The target is a RusA family crossover junction endodeoxyribonuclease from Faecalibaculum rodentium.

Target sequence: MKKTKSANGLIEFTIPGKPPRATGQMRKAVRTARGVRFYDPPHVAAARKTLLEGVKVHAPEAPLEGPVKLSCTWAFEAQRKKDCGTWKVTRPDTDNMQKLLKDVMTLAGFWKDDAQVAMETCRKVWTDEPGIAISVELLN

Starting nanobody, numbered sequentially along the chain: EVKLVESGGGLVQPGGSLRLSCAASGSISSFFAMGWYRQTPGKQRDLVADIILGRTINYGDSVKGRFTISRDNTKNTVYLQMNSLKPEDTAVYYCYGENFFTSSYWGQGTQVTVSS

Computed backbone of the complex, before any changes:
């Protein structure tokens, strides 16, 4: 089990288990009697919940202030052993993955506004030990 | 903070062999990738070989078939076996590691000189 490291504006942790493959590129807009409402489809809502539960236990006591660097490795379970350690070049797209994650980390209290993420690195790989490794580092 | 220390460089005749070692001060299983780069004066560092997730091995085109990368998790050490050495293999060889949080680590380098 991987541990949270937090020191001097650096938070590092992992979320073990299979990363969600569903991403919320767009929430659906539905017109109701009360006006427009936004919904996540069920599989996107499940993905969001899984990520939220994984990150919220690592959130700082107060939101980070100032610019941050967000670095992520998303490791998806390979179906074939020979694919372990290779780049995953199938969906989900890294921009969609990071948007969902940043939305969730904002809700969890890592920062007040994900606009504070001024530097970002994301990689997507196949593995036999799936998980998401996340690092948040204050800049300056 | 993990440190990488290379050893095993030296002078060897063309056609000879050397084995480089890179000892890590921490567990090498915490690295996403580990491997070797080399550099000649005035040029950028070139990939020689790496191991990604302890599973996938990549070699630079000029060394494939002659060099073999391996690792020993119990000694936290990565090795580069260099056979059939050529003068163009002369370079400073750097051990390289990258953790799962995309941080890079470099050794100080070890000189390999292939000359008669």
């Amino acid at each position: 089990m991987k541990k949270t490291k937090s020191a001097n504006g650096l938070i590092e942790f992992t979320i073990p288990g299979k990363p969600p493959r569903a991403t919320g590129q767009m929430r659906k807009a539905v017109r109701t009697a009360r006006g427009v409402r936004f919904y996540d489809p069920p599989h996107v809502a499940a993905a969001r919940k899984t990520l939220l539960e994984g990150v919220k236990v690592h959130a700082p006591e107060a939101p980070l202030e100032g610019p941050v660097k967000l670095s992520c490795t998303w490791a998806f379970e390979a179906q074939r052993k020979k694919d372990c350690g290779t780049w995953k070049v199938t969906r989900p797209d890294t921009d969609n993955m990071q948007k969902l994650l940043k939305d969730v980390m904002t809700l969890a209290g890592f920062w007040k506004d994900d606009a504070q993420v001024a530097m970002e690195t994301c990689r997507k790989v196949w593995t036999d030990e799936p998980g998401i490794a996340i690092s948040v580092e204050l800049l300056n | 903070e993990v440190k990488l220390v290379e050893s095993g460089g030296g002078l060897v005749q063309p056609g000879g062999s050397l084995r480089l070692s890179c000892a890590a001060s921490g567990s090498i299983s915490s690295f996403f990738a580990m491997g070797w780069y080399r550099q000649t004066p005035g040029k950028q560092r070139d990939l020689v070989a790496d191991i990604i997730l302890g599973r996938t091995i990549n070699y630079g085109d000029s060394v494939k078939g002659r060099f073999t990368i391996s690792r020993d998790n119990t000694k936290n050490t990565v090795y580069l076996q260099m056979n059939s050495l050529k003068p163009e293999d002369t370079a400073v060889y750097y051990c390289y590691g990258e953790n799962f949080f995309t941080s890079s680590y470099w050794g100080q380098g070890t000189q390999v000189t292939v000359s008669s």

All structures and effects on binding described here come from computational prediction rather than laboratory measurement.

## Variant 1: positions 101 and 102

As a variant of the starting nanobody, p.Phe101Trp + p.Thr102Phe is predicted to be a stronger binder. Both changes lie in CDR3 and face target strands. Trp101 keeps the old ring's contacts with target Glu12, Phe13, Ala133, Ile134 and Ser135, and adds hydrogen bonding to the Phe13 and Ile134 backbone. Phe102 gives up threonine's hydrogen bond to target Ser71 but covers Ser71, Cys72, Thr121 and Arg123. Larger rings plausibly fill this surface better, though neither change can be credited alone. Although binder Ile52 and Thr56 lose contacts, this becomes the parent sequence.

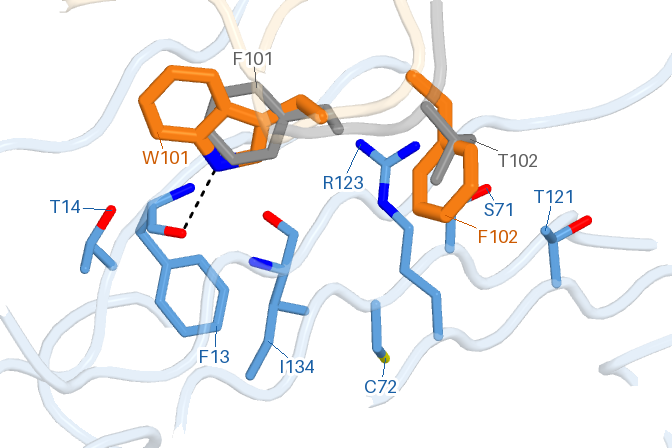
p.Phe101Trp + p.Thr102Phe, with old side chains gray, new ones orange and target residues, including Phe13, Ser71, Arg123 and Ile134, blue. Only one of the repeated predictions is pictured each time, with dashes for its possible hydrogen bonds; the text follows the consensus of the predictions, so the two can differ.

## Variant 2: position 32

The p.Phe32Ile variant is predicted to leave the nanobody far less able to bind. In the parent sequence, this CDR1 ring rests against target Thr73, Trp87, Arg123 and Val125; with isoleucine, the binder cannot be placed reliably. Hydrophobicity alone seems insufficient, perhaps because a shorter, branched side chain cannot span the patch. Phe32 stays.

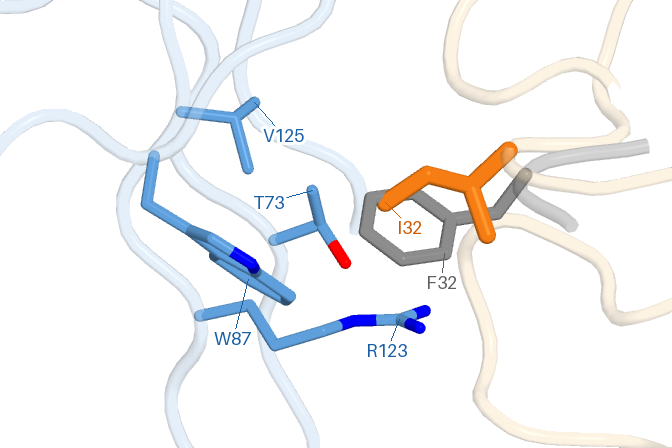
p.Phe32Ile beside target Thr73, Trp87, Arg123 and Val125.

## Variant 3: positions 98 and 99

Following p.Glu98Lys + p.Asn99Gln, the modelled complex shows greatly impaired binding. In the parent's CDR3, Glu98 forms a salt bridge with target Arg123, and the Asn99 backbone hydrogen-bonds to the same residue. The variant has no dependable binding mode. Placing a positive charge opposite arginine is a likely cause, although the glutamine may contribute. Both changes are dropped.

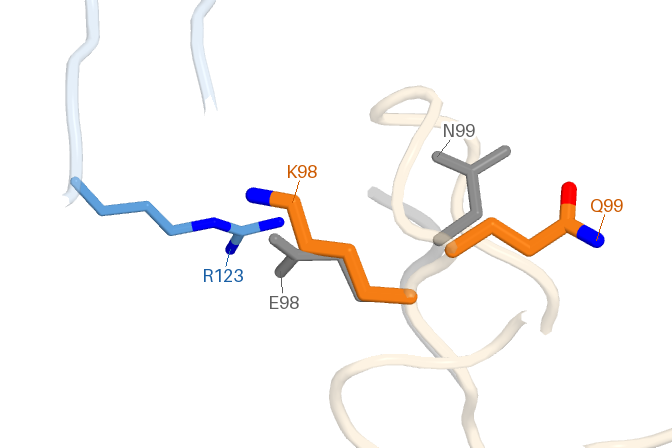
p.Glu98Lys + p.Asn99Gln laid onto the parent's pose, with target Arg123.

## Variant 4: position 101

With p.Trp101Tyr installed, the nanobody is expected to be a far inferior binder. Of tryptophan's target partners, tyrosine keeps only Ala133, instead touching Thr14 and hydrogen-bonding to the Glu129 backbone. Binder Phe32 also loses target Thr73 and Val125, and binder Asn99 loses its bond to Arg123. The hydroxyl may draw the ring toward a different partner and unsettle the neighbouring contacts. Trp101 is retained.

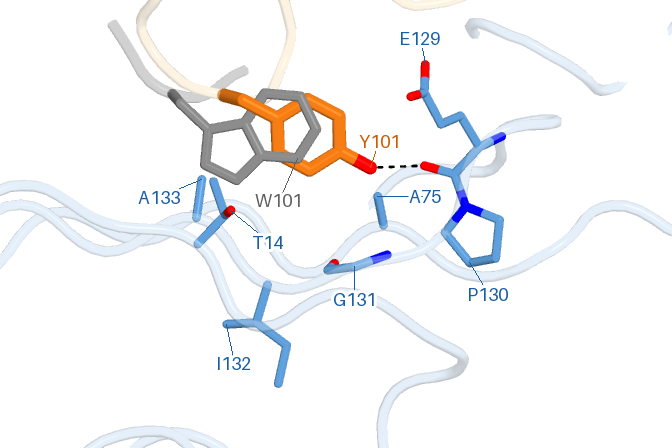
p.Trp101Tyr with the old binder laid onto the new pose, near target Thr14, Glu129 and Ala133.

## Variant 5: positions 55 and 102

Predicted engagement of the target by p.Arg55Leu + p.Phe102Met wanes sharply. In CDR2, Arg55 hydrogen-bonds to the backbone of target Lys82 and Cys84; a leucine side chain cannot, and only touches target Thr86. Met102 keeps target Ser71, Thr121 and Arg123 but loses Cys72. Either loss could be responsible, and the parent sequence stands.

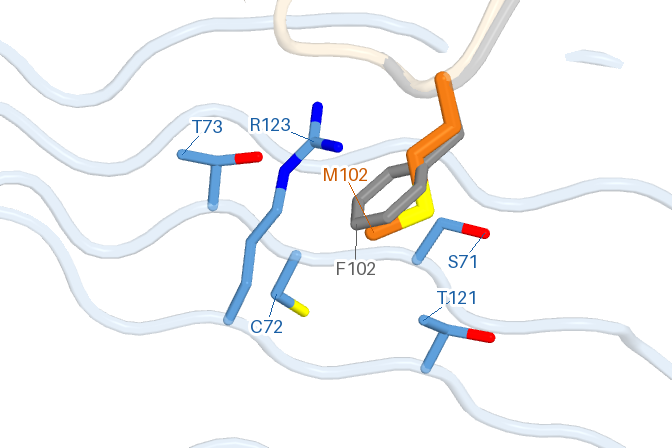
The p.Phe102Met change beside target Ser71, Cys72, Thr121 and Arg123.

## Variant 6: position 56

As a variant of the parent sequence, p.Thr56Gln is predicted to be about equally effective. This CDR2 residue trades a hydrogen bond to the target's Gly85 backbone for contact with Gly85 and Thr86. Binder Ile52 regains target Gly85, while binder Phe32 loses Trp87. The target loop appears to accept either polar side chain, and the change is not carried forward.

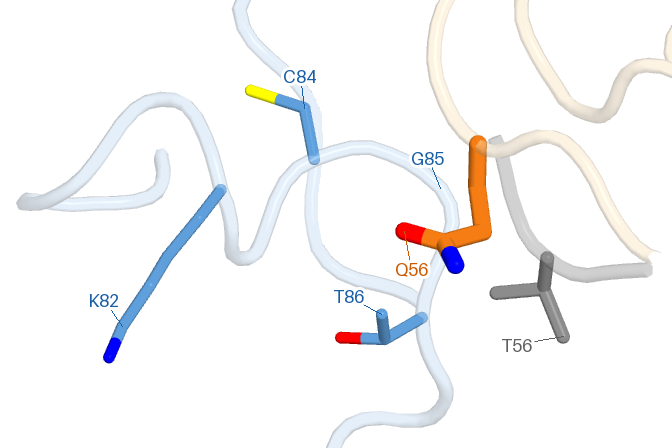
p.Thr56Gln beside target Lys82, Cys84, Gly85 and Thr86.

## Variant 7: positions 55 and 102

The p.Arg55Tyr + p.Phe102Asn variant is predicted to be far less able to bind, and its position on the target is uncertain. It removes both the arginine that bonds to the target backbone at Lys82 and Cys84 and the ring that covers target Ser71 and Cys72. Their effects cannot be separated here, and neither change is kept.

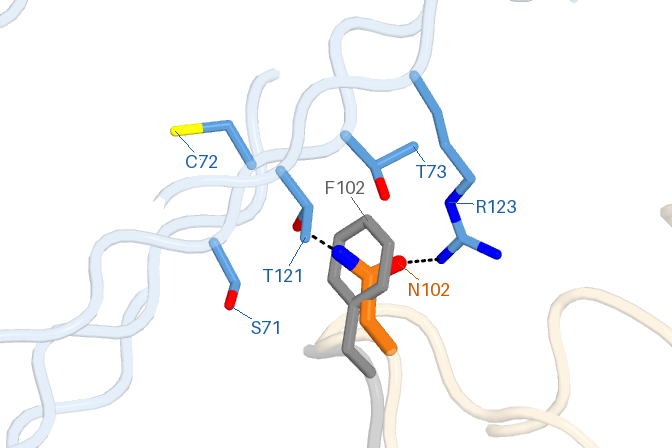
The p.Phe102Asn change beside target Ser71, Cys72, Thr121 and Arg123.

## Variant 8: positions 30 and 31

Following p.Ser30Thr + p.Phe31Leu, the modelled complex shows improved binding. Neither CDR1 position touches the target consistently, before or after. In CDR2, Ile52 gains target Gly85, Leu53 exchanges target Val125 for Cys84 and Thr127, and Thr56 loses its bond to Gly85. The contacts offer no direct explanation, though the changes might adjust the loop that presents binder Phe32. Both enter the parent sequence.

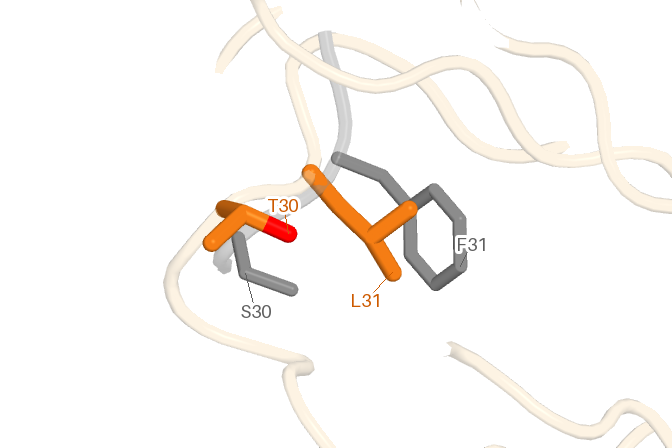
p.Ser30Thr + p.Phe31Leu, with no target residue close enough to draw.

## Variant 9: position 102

With p.Phe102Asn installed alone, the nanobody is expected to be a far inferior binder. Asparagine touches target Ser71 and hydrogen-bonds to Thr121, but loses Cys72 and Arg123. The binder shifts, and its Ile52 and Leu53 lose contacts. A small polar group apparently cannot replace the ring's coverage, which could also be enough to account for variant 7. Phe102 stays.

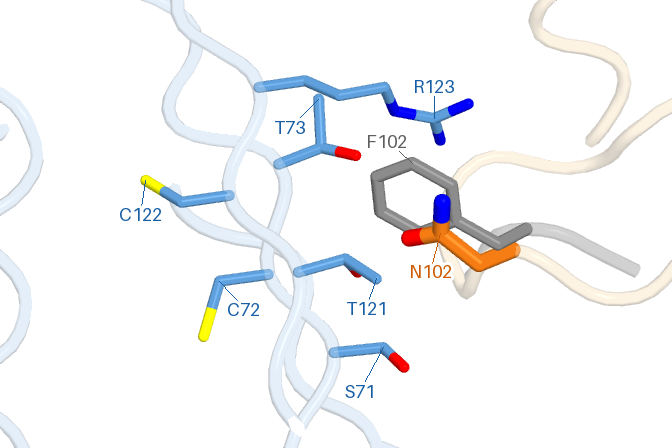
p.Phe102Asn beside target Ser71, Cys72, Thr121 and Arg123.

## Variant 10: positions 32 and 102

Predicted engagement by p.Phe32Gln + p.Phe102Met falls steeply, and no reliable complex emerges. In the parent sequence, both rings lie against target Arg123 and nearby strand residues. Flexible replacements probably supply less fitted surface, though the share of each is unknown. Both phenylalanines remain.

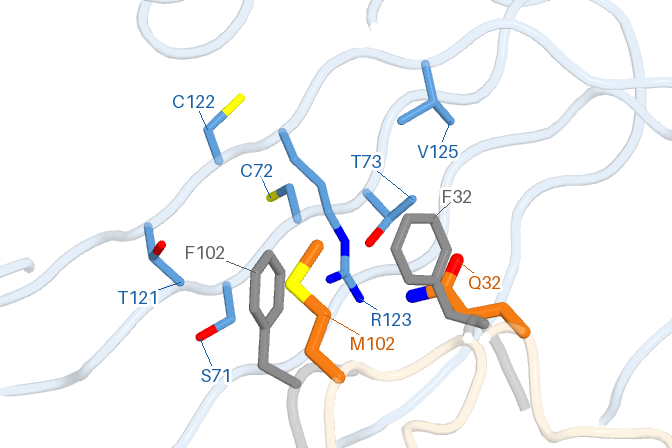
p.Phe32Gln + p.Phe102Met laid onto the parent's pose, with target Ser71, Thr73, Arg123 and Val125.

## Variant 11: positions 53 and 103

As a variant of the parent sequence, p.Leu53Met + p.Ser103Gly is predicted to be a much weaker binder. In CDR2, Met53 keeps target Gly85 but exchanges Cys84 and Thr127 for Thr86, Trp87 and Val125. Binder Arg55 loses a salt bridge to target Asp128, and binder Ile52 and Thr56 lose their hold on the target loop. Ser103 only grazes target Glu12, and glycine makes no lasting contact. A rearranged CDR2 or a more flexible CDR3 could be responsible; neither change is kept.

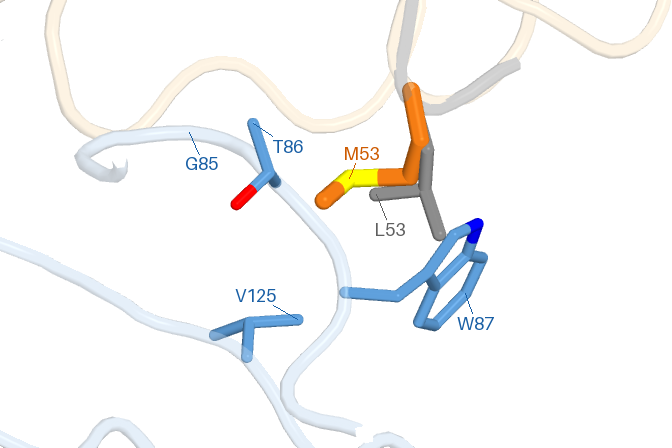
The p.Leu53Met change with the old binder laid onto the new pose, near target Gly85, Thr86, Trp87 and Val125.

## Variant 12: position 98

The p.Glu98Pro variant is predicted to leave the nanobody far less able to bind, with no trustworthy placement. Proline cannot form the salt bridge to target Arg123 and also constrains the CDR3 backbone, so either charge or shape could explain the result. Glu98 stays.

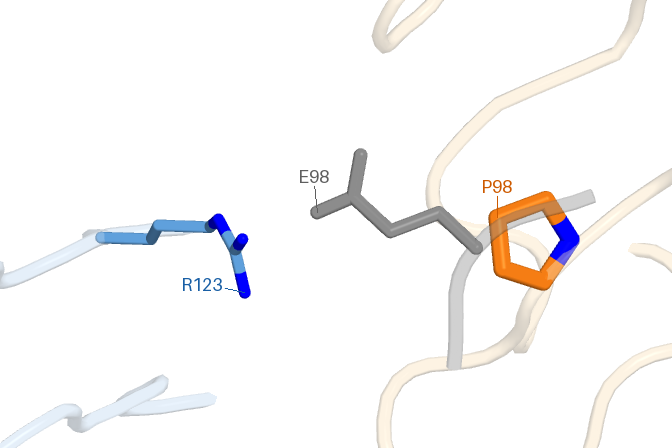
p.Glu98Pro beside target Arg123.

## Variant 13: positions 32 and 102

Following p.Phe32Gly + p.Phe102Tyr, modelled binding is severely impaired and the binding mode is unresolved. Glycine removes the side chain that meets target Thr73, Trp87, Arg123 and Val125, while tyrosine adds a hydroxyl to the ring at 102. Given variant 2, the glycine may suffice, so this says little about tyrosine. The parent sequence is unchanged.

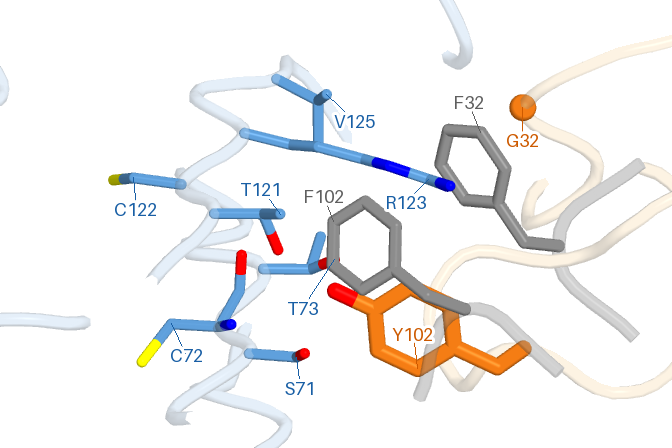
p.Phe32Gly + p.Phe102Tyr beside target Ser71, Thr73, Arg123 and Val125.

## Variant 14: position 98

With p.Glu98Val installed, the nanobody is expected to be a far inferior binder, again without a reliable placement. Valine lacks proline's backbone constraint but likewise cannot pair with target Arg123. The missing negative charge is common to the lysine, proline and valine variants, making it the simplest explanation. Glu98 is retained.

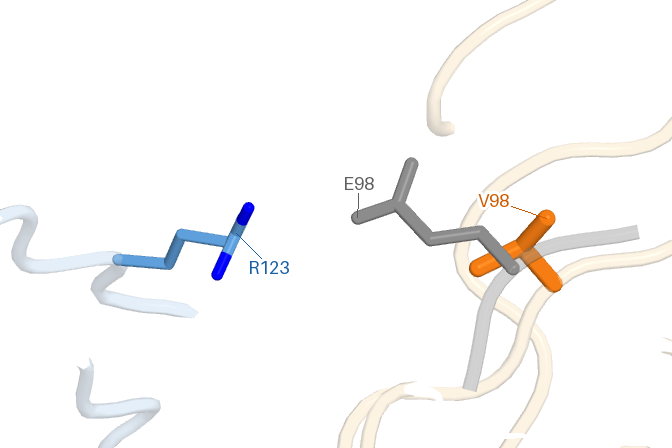
p.Glu98Val beside target Arg123.

## Variant 15: positions 52 and 99

Predicted engagement by p.Ile52Ser + p.Asn99Asp wanes markedly, leaving the complex poorly defined. Serine removes CDR2 hydrophobic bulk that meets target Gly85. Asn99 bonds to target Arg123 through its backbone, which aspartate shares, so any harm there may be indirect, perhaps from added charge beside binder Glu98. Neither effect is isolated, and both changes are dropped.

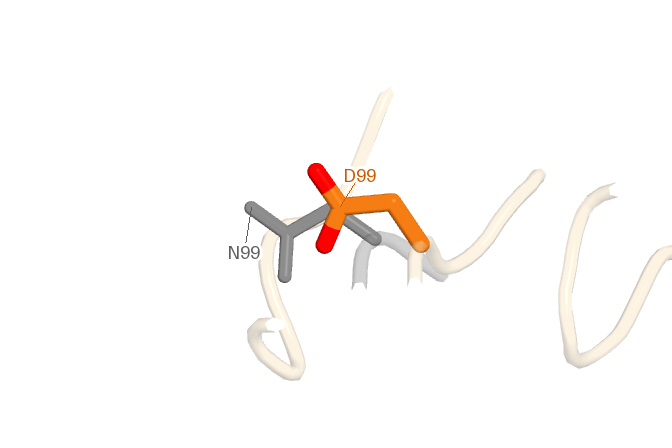
The p.Asn99Asp change, with no target residue close enough to draw.

## Variant 16: positions 32 and 53

As a variant of the parent sequence, p.Phe32Asn + p.Leu53Tyr is predicted to bind much more weakly and cannot be positioned with confidence. Asparagine replaces the ring beside target Trp87 and Val125, and tyrosine adds bulk where leucine meets target Cys84, Gly85 and Thr127. Losing Phe32 could be sufficient, leaving tyrosine's effect unknown. Neither change is kept.

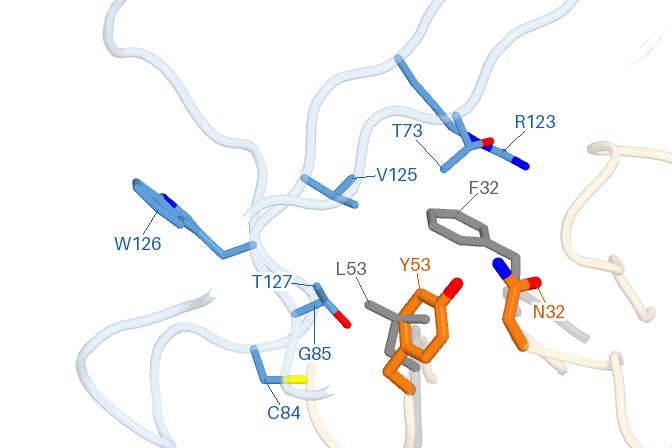
p.Phe32Asn + p.Leu53Tyr laid onto the parent's pose, with target Thr73, Gly85, Val125 and Thr127.

## Variant 17: position 100

The p.Phe100Trp variant is predicted to leave the nanobody better able to bind. This CDR3 residue keeps its backbone hydrogen bond and side-chain contact with target Thr73, but loses Ala133. In CDR2, Ile52 moves from target Gly85 to Trp87, Leu53 trades target Cys84 and Thr127 for Val125, and Arg55 gains a bond to the target's Lys82 backbone. Since tryptophan finds no new partner, the benefit may come from reseating the binder. This becomes the parent sequence.

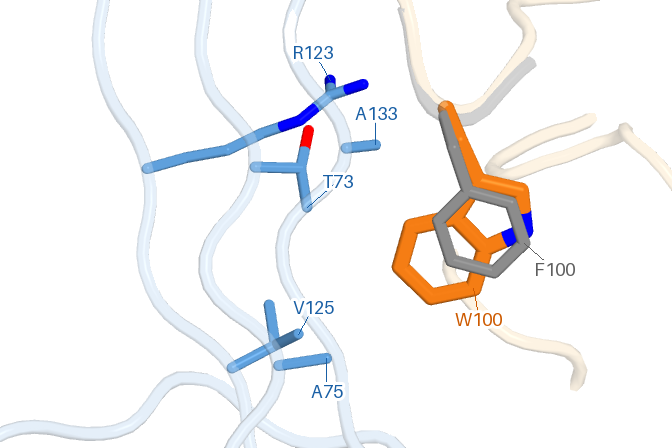
p.Phe100Trp beside target Thr73, Ala75 and Ala133.

## Variant 18: position 102

Following p.Phe102Leu, the modelled complex shows greatly impaired binding. Leucine touches the same target residues as phenylalanine, namely Ser71, Cys72, Thr121 and Arg123, so the contacts do not explain the difference. A flat aromatic face may fit the strands and the arginine more closely than a branched chain. Phe102 stays.

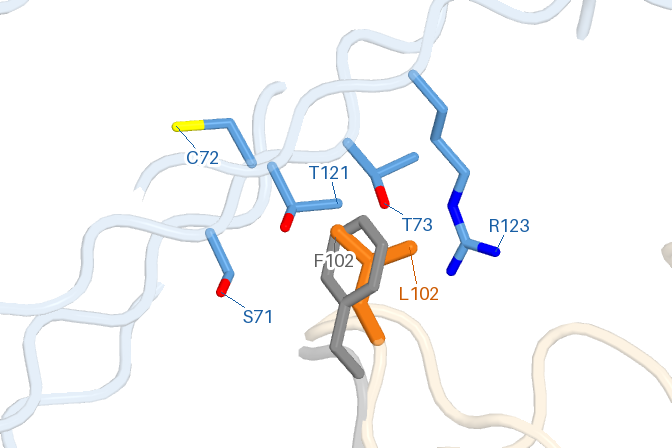
p.Phe102Leu beside target Ser71, Cys72, Thr121 and Arg123.

## Final design and guidance

The best design is variant 17, carrying p.Ser30Thr + p.Phe31Leu + p.Phe100Trp + p.Phe101Trp + p.Thr102Phe. It is predicted to bind far better than the starting nanobody, with a confidently modelled interface.

Final sequence: EVKLVESGGGLVQPGGSLRLSCAASGSISTLFAMGWYRQTPGKQRDLVADIILGRTINYGDSVKGRFTISRDNTKNTVYLQMNSLKPEDTAVYYCYGENWWFSSYWGQGTQVTVSS

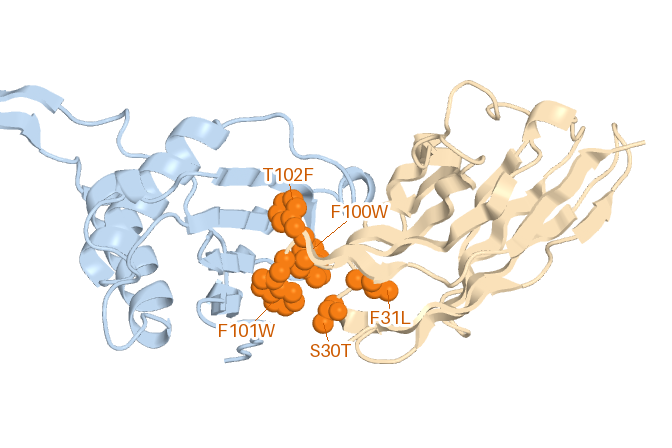
The final complex, with the target pale blue, the binder pale orange and side chains that differ from the start as orange spheres.

The predictions favor aromatic side chains across the target's strands, arranged around a salt bridge. Target Arg123 is central: binder Glu98 pairs with it, the Asn99 backbone bonds to it, and Phe32 and Phe102 lie against it. Binder Trp100 is favored at target Thr73, and Trp101 in the patch around target Phe13 and Ile134, where it also hydrogen-bonds to the Phe13 backbone.

Contacts with the target's Lys82 to Trp87 segment vary more. The favored design holds it with hydrophobic Ile52 and Leu53 and hydrogen-bonding Arg55 and Thr56. Glutamine is tolerated at binder position 56, while 52, 53 and 55 are changed only in pairs, so their individual needs remain uncertain. Binder Thr30 and Leu31 are favored together despite making no steady contact.

The predictions argue against removing the acid at binder position 98, putting tyrosine at 101, or replacing the rings at 32 and 102 with aliphatic or small polar side chains, even ones that reach the same target residues.